The target is a DUF3263 domain-containing protein from Rhodococcus, possibly a single domain of it, with the sequence: MDSYDQALLDFALQWSAYGGGDYCIFTEFGIPPVTFYERVLGMVEKRFASGLDLPTKQHLQDHCLAKLSILQISMPTA

The starting binder is a nanobody (VHH) of 121 residues: QVQLVESGGGLVQAGGSLRLSCAASGFTISSSLLAWYRQAPGKEREWVAAIQSDKSLTRYADSVKGRFTISRDNAKNTVYLQMNSLKPEDTAVYYCNVEIPITEPDMIWYWGQGTQVTVSA

Predicted complex (target, then binder):
Amino acid sequence: MDSYDQALLDFALQWSAYGGGDYCIFTEFGIPPVTFYERVLGMVEKRFASGLDLPTKQHLQDHCLAKLSILQISMPTA
Amino acid sequence: QVQLVESGGGLVQAGGSLRLSCAASGFTISSSLLAWYRQAPGKEREWVAAIQSDKSLTRYADSVKGRFTISRDNAKNTVYLQMNSLKPEDTAVYYCNVEIPITEPDMIWYWGQGTQVTVSA
């Protein structure tokens, strides 16, 4: 894992209890929030065998899924 | 009622230019983070460009840097994507997206229905 990806995970974990820090994501990382949450979710799913403990993985996964599912009725399919 | 309507797509020759528009209604774009995404058949959706609210901070995917320019006209409540030096690999449906939540802590994302861009060799 490179340092940029670690910073995304750390930010998501830090701000998830406060609703996500969404206004800061573009300024901090240069990507829009939808892309940010898709990337964090992908990293958490691929890292089931990584150093993240299970409660942390579940928390981040739930947070990212909640963000991505809120208003995706008209969202284009991947 | 928030609505985003994309326009300006079409068929263009390689090396040509198009300007996409995304007209917003039901909210004002002046405090919104706005983005363009695209999806080609059989491929994952790809972020293209984004523009922050009143400071006009812009960012681009590496594949379009130097060729595409995102801009906003707050008086017309419209965001634009100027696409120059178009290539066949730019062929996709282009979607406009609002990424600023209406209320904290909830985030509400709105997407347009898309406009087709086809770049012929």

The site is largely helical. It offers the target's aromatic Tyr23 and Phe26 and a hydrophobic stretch of Ile31, Pro32, Pro33 and Val34, along with the charged Asp22, Glu38 and Lys67. At the start, binder Leu33 in CDR1 and Ala50, Gln52, Leu57 and Arg59 in CDR2 gather around target Phe26. Framework Trp47 and CDR3 Glu99 cover the hydrophobic stretch, and framework Arg45 forms a salt bridge with target Glu38.

All structures and binding changes described here are computational predictions, not experimental observations. Residues are numbered sequentially along each chain, not by an antibody scheme. Each trial mutates the best binder so far, called the incumbent, and is judged against it.

## Trial 1: Arg59Met, Asn97Arg and Ile108Trp

In the variant carrying Arg59Met, Asn97Arg and Ile108Trp, the interaction with the target is predicted to be much weaker. In the incumbent, Arg59 lies against target Phe26 and Gly30, Asn97 grazes target Val34, and Ile108 has no stable partner. The variant cannot be placed reliably on the target. Two larger side chains may crowd the interface, but no single mutation can be blamed.

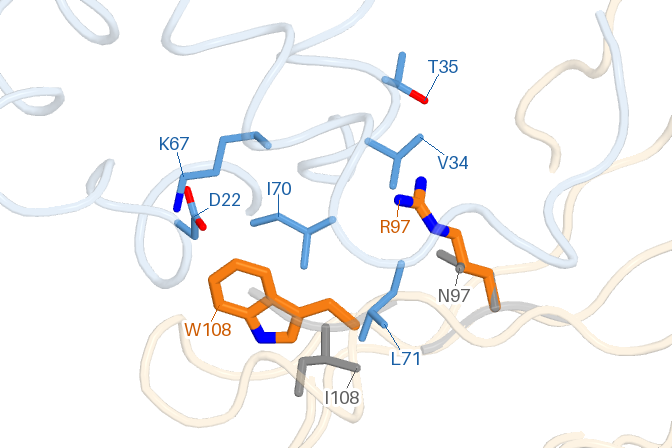
Ile108Trp and Asn97Arg overlaid on the incumbent's pose near target Val34, Lys67 and Leu71, with old side chains in gray, new ones in orange and target residues in blue. The close-ups each come from a single predicted structure, whose polar contacts are dashed; the text counts only contacts that most of the models share.

## Trial 2: Ile100Met

The prediction for Ile100Met is a neutral change, and the incumbent stays. Methionine gives up the isoleucine's packing against target Tyr23, while binder Trp109 gains contact with target Pro33 and binder Trp111 hydrogen-bonds to the backbone of target Leu71. These gains may offset the loss.

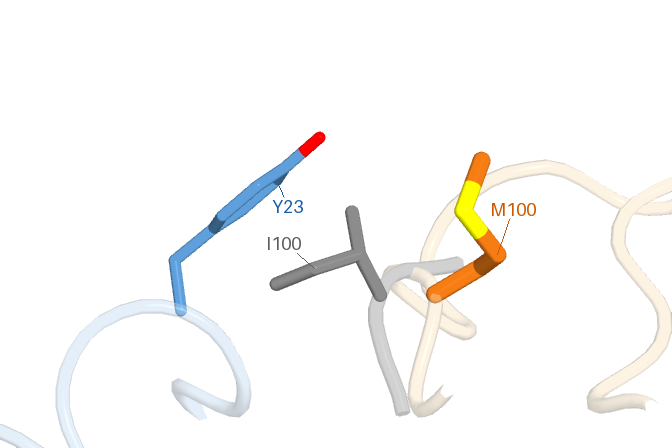
Ile100Met beside target Tyr23.

## Trial 3: Leu33Ala

Computed against the incumbent, Leu33Ala is strongly negative for binding. The CDR1 leucine touches both Phe26 and Pro33 of the target, and the alanine variant has no dependable pose. A methyl group is probably too short to span these two nonpolar surfaces.

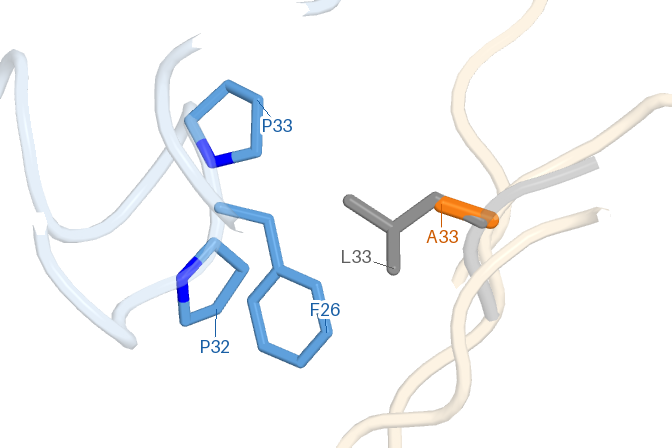
Leu33Ala overlaid on the incumbent's pose, with target Phe26, Pro32 and Pro33.

## Trial 4: Ile108Thr

With Ile108Thr, the modelled interaction is weakened. This CDR3 isoleucine makes no persistent contact with the target, and the variant's placement is uncertain, so the contacts do not explain the loss.

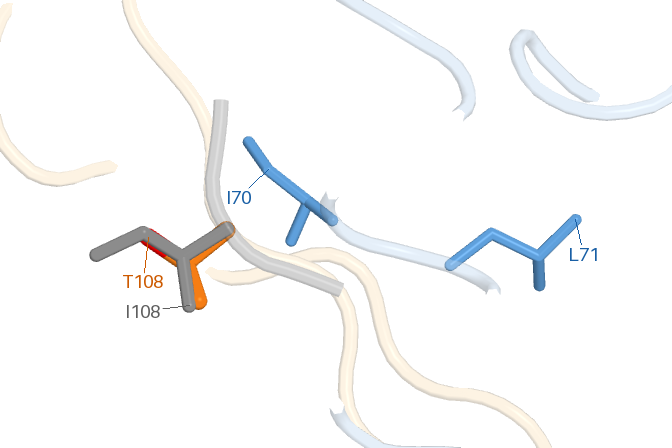
Ile108Thr near target Ile70 and Leu71.

## Trial 5: Thr58Ser

Thr58Ser amounts to a neutral change in predicted binding and is not kept. Both residues only brush target Phe26, which suggests that the methyl group of this CDR2 threonine adds little to the interface.

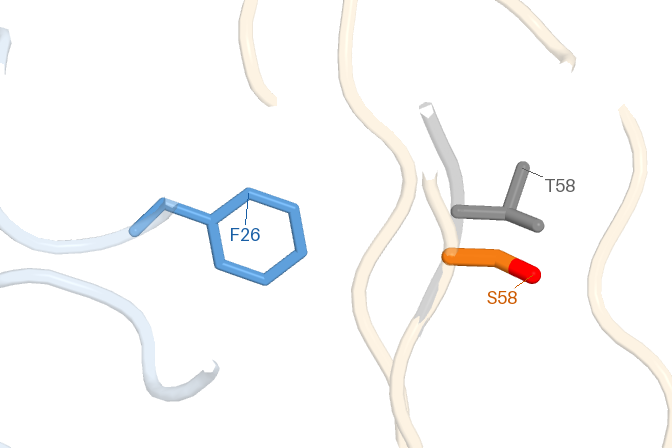
Thr58Ser beside target Phe26.

## Trial 6: Pro105Gly

Relative to the incumbent, the computed effect of Pro105Gly on binding is negative. The proline has no lasting target contact, and the variant yields no trustworthy pose. Proline restricts the backbone whereas glycine frees it, so a looser CDR3 is one possible cause.

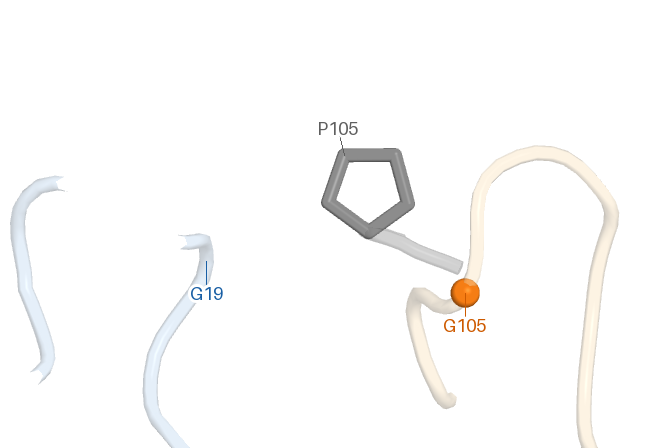
Pro105Gly overlaid on the incumbent's pose, near target Gly19.

## Trial 7: Pro101Arg

In the Pro101Arg variant, the interaction is expected to be weaker. The proline only skims target Tyr23, and the variant's binding geometry is unresolved. Lost loop rigidity may again matter, although a long, charged side chain could also be hard to accommodate.

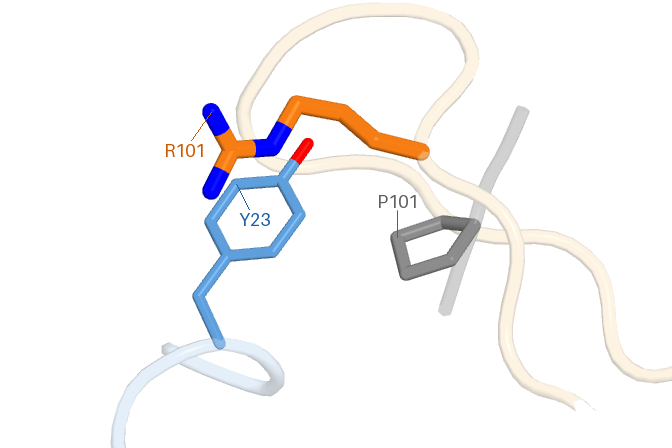
Pro101Arg beside target Tyr23.

## Trial 8: Leu33Ala, Asn97Val and Ile100Arg

Together, Leu33Ala, Asn97Val and Ile100Arg are a large predicted setback, leaving the starting design as the incumbent. Leu33 rests on target Phe26 and Pro33, Ile100 rests on target Tyr23, and Asn97 lightly touches target Val34. No reliable complex emerges for the variant. Since Leu33Ala is very damaging alone, it could account for the result without the other two.

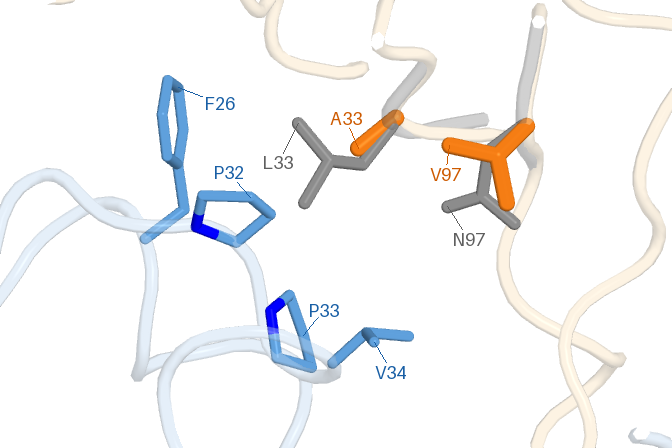
Leu33Ala and Asn97Val overlaid on the incumbent's pose, with target Phe26, Pro32, Pro33 and Val34.

## Trial 9: Glu99Tyr, Ile102Phe and Pro105His

Computed against the incumbent, the combination of Glu99Tyr, Ile102Phe and Pro105His is strongly positive for binding, and all three are carried forward. Tyr99 keeps the glutamate's contacts with target Pro32, Pro33 and Val34, including a hydrogen bond to the Val34 backbone. An aromatic ring plausibly suits this nonpolar patch better than a carboxylate.

The other two positions previously had no stable partners. Now the backbone of Phe102 hydrogen-bonds to target Tyr23, while His105 lies against target Trp15 and Tyr18 and forms a backbone-to-backbone hydrogen bond with target Asp22. The pose shifts, and binder Ile100 leaves target Tyr23 as the backbone of binder Thr103 bonds to it. Binder Asp106 also meets target Gly19, and binder Tyr37 bonds to the backbone of target Thr35. Credit cannot be divided among the mutations, but proline is evidently not indispensable at 105.

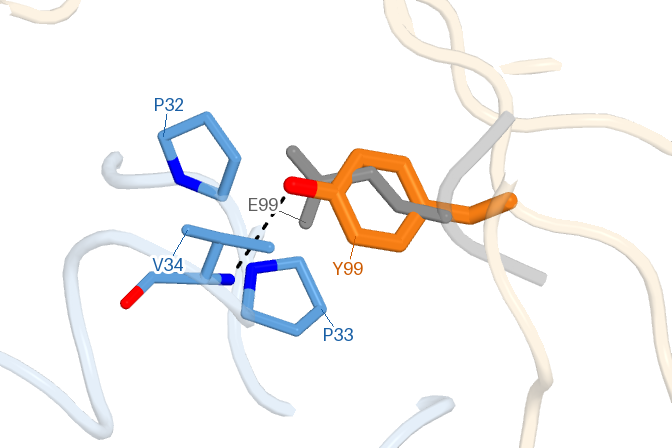
Glu99Tyr with target Pro32, Pro33 and Val34.

## Trial 10: Leu57Tyr

In the Leu57Tyr variant, the predicted interaction is preserved, and the incumbent stands. Tyrosine retains the leucine's packing with target Phe26 and Thr27 and adds a hydrogen bond to the Phe26 backbone. That bond may merely repay the cost of taking the hydroxyl out of water.

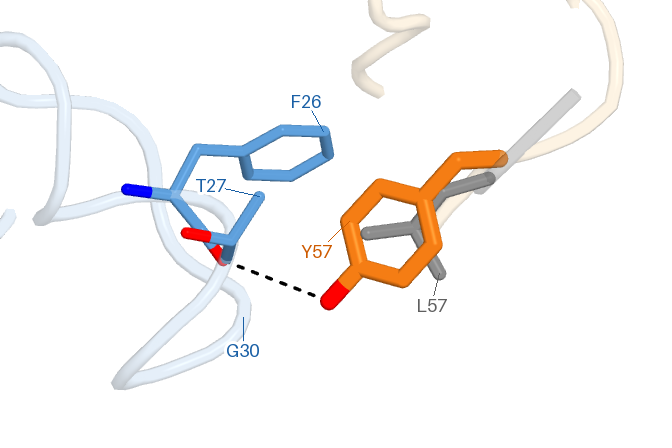
Leu57Tyr with target Phe26, Thr27 and Gly30.

## Trial 11: Gln52Glu

The computed verdict on Gln52Glu is neutral, so glutamine stays. Either side chain sits against target Phe26, and the variant adds a contact between binder Ile108 and target Leu71. The two residues are similar in shape, which may matter more here than charge.

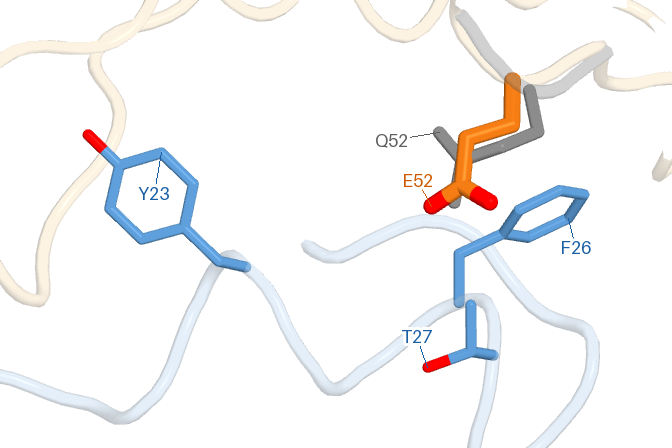
Gln52Glu with target Tyr23, Phe26 and Thr27.

## Trial 12: Tyr110Val

Against the incumbent, Tyr110Val leaves computed binding flat and is not adopted. Tyrosine contacts target Ile73, whereas valine contacts the neighbouring Gln72. This CDR3 position does not appear to need a ring.

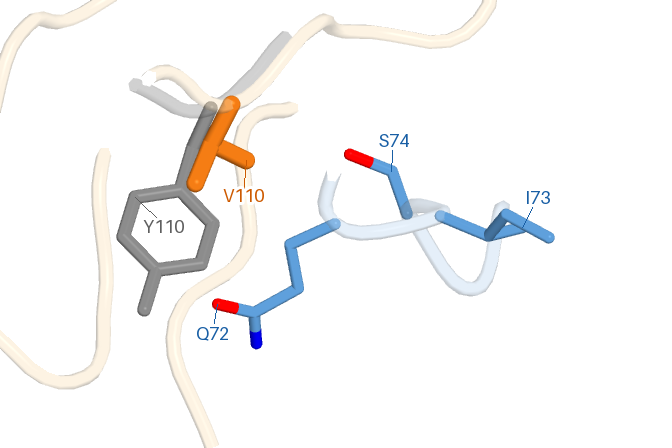
Tyr110Val with target Gln72, Ile73 and Ser74.

## Trial 13: Ala50Trp, Tyr99Ile and Asp106Asn

With Ala50Trp, Tyr99Ile and Asp106Asn, the modelled interaction is greatly weakened. In the incumbent, Ala50 abuts target Phe26 and Tyr99 covers target Pro32 to Val34. Asp106 contacts target Gly19, Gly20 and Tyr23, and forms a salt bridge with target Lys67 close to the like-charged Asp22. The variant has no credible pose. Tryptophan may overfill the space beside Phe26, and isoleucine lacks the tyrosine's ring and hydroxyl, but the three effects cannot be separated.

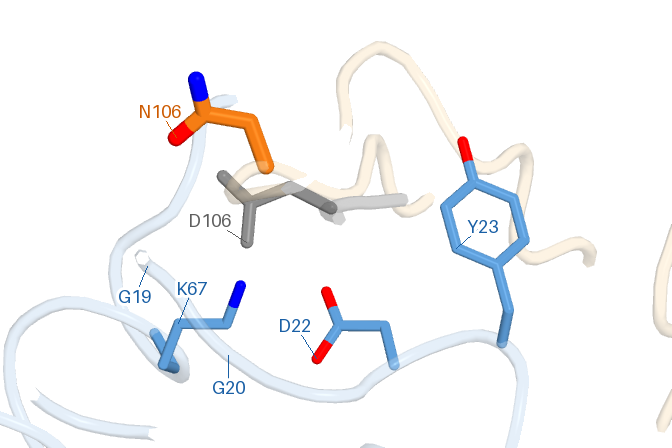
Asp106Asn overlaid on the incumbent's pose, with target Gly19, Gly20, Asp22, Tyr23 and Lys67.

## Trial 14: Thr103Asn

Thr103Asn is predicted to be a neutral change and is set aside. Both residues hydrogen-bond to target Tyr23 through their own backbone, which probably explains why the side chain can be exchanged.

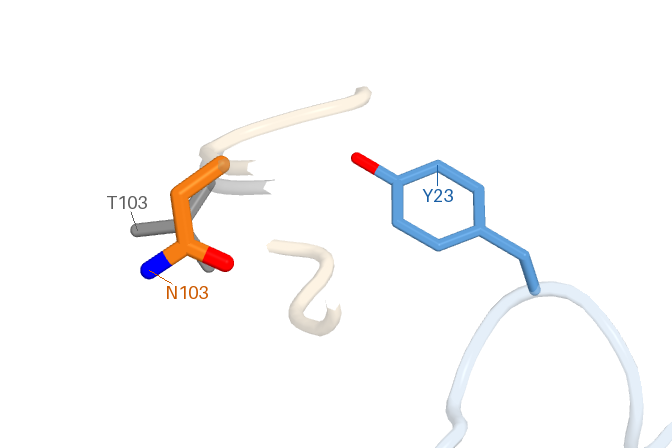
Thr103Asn beside target Tyr23.

## Trial 15: Lys55Gly

Compared with the incumbent, Lys55Gly is positive for computed binding and is retained. Neither residue holds a contact with the target. Nearby, binder Gln52 gains a hydrogen bond to target Thr27, while binder Leu57 loses its packing there. The benefit seems indirect, perhaps because glycine lets CDR2 settle differently.

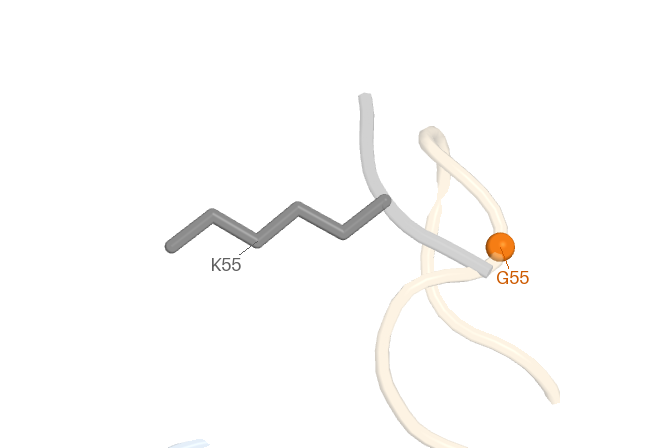
Lys55Gly, with no target residue close enough to be drawn.

## Trial 16: Tyr99Glu, Glu104Lys and Trp109Phe

In the variant combining Tyr99Glu, Glu104Lys and Trp109Phe, the interaction is predicted to be much weaker, and none is kept. Glu99 holds only target Pro33, losing Pro32, Val34 and the hydrogen bond. Phe109 keeps target Pro33 and Val34 but trades target Tyr37 and Lys67 for Leu71. Position 104 scarcely reaches target Tyr23 with either charge.

Binder Leu33 also loses both target prolines, and binder Ala35 loses target Pro32. Poorer coverage of the hydrophobic stretch is a likely cause, though it cannot be assigned to one mutation.

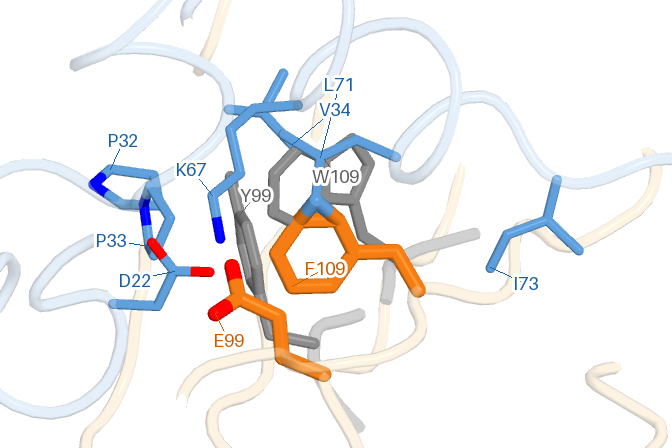
Trp109Phe and Tyr99Glu with target Pro32, Pro33, Val34, Lys67 and Leu71.

## Trial 17: Asp106Ser

Asp106Ser is a predicted improvement and joins the incumbent. Serine keeps the hydrogen bond from its backbone to target Tyr23. It gives up the contact with target Gly19 and the salt bridge with target Lys67, but also removes a negative charge from beside target Asp22. Relief of that repulsion may outweigh the lost pairing. Asparagine removes the charge too in trial 13, where the accompanying mutations could mask any benefit.

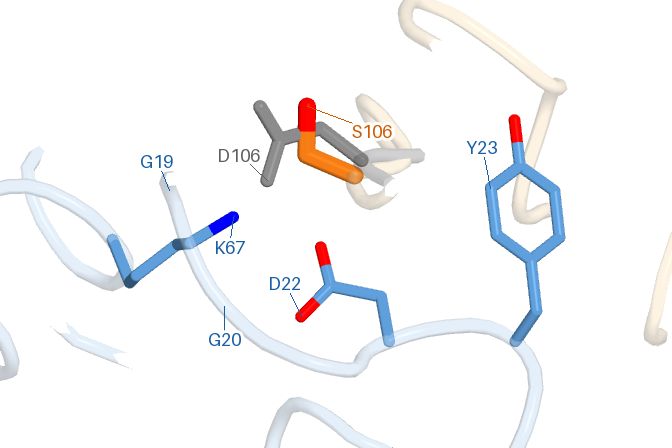
Asp106Ser with target Gly19, Gly20, Asp22, Tyr23 and Lys67.

## The resulting design

The best design carries Lys55Gly, Glu99Tyr, Ile102Phe, Pro105His and Asp106Ser. It is predicted to bind far better than the start, and its interface is modelled with confidence.

Its sequence is: QVQLVESGGGLVQAGGSLRLSCAASGFTISSSLLAWYRQAPGKEREWVAAIQSDGSLTRYADSVKGRFTISRDNAKNTVYLQMNSLKPEDTAVYYCNVYIPFTEHSMIWYWGQGTQVTVSA

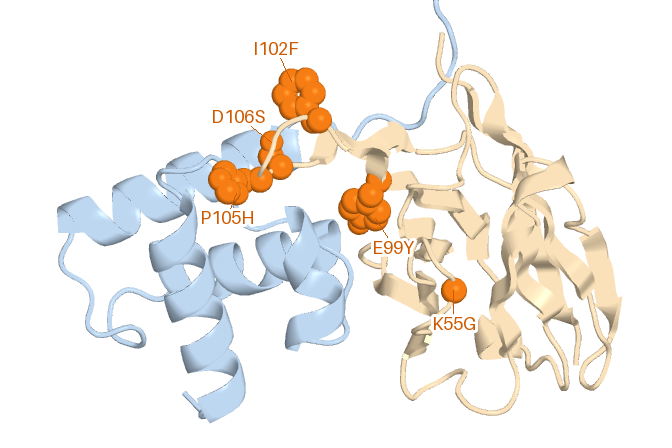
The whole final complex, with the target in pale blue, the binder in pale orange and side chains that differ from the start as orange spheres.

The predictions favor a binder that covers target Phe26 and the Pro32 to Val34 stretch with well-fitted nonpolar side chains. Binder Leu33, which bridges the two, has the clearest individual support. Large aromatics at binder positions 99 and 109 and a small residue at 50 also appear preferred, although that evidence comes from combined mutations. Framework Tyr37, Arg45 and Trp47 complete this face.

Around target Asp22 and Tyr23, the favored CDR3 bonds mainly through its backbone, with His105 against target Trp15 and Tyr18 and a small, uncharged serine at 106. In CDR2, glycine is favored at 55, while binder positions 52, 57, 58, 100, 103 and 110 accept the substitutions tried without gain. The predictions argue against shortening Leu33, stripping aromatic bulk from the hydrophobic stretch or placing an acid beside target Asp22. They also disfavor Arg101, Gly105 and Thr108 in the starting CDR3, where even residues with little target contact cannot be assumed free to change.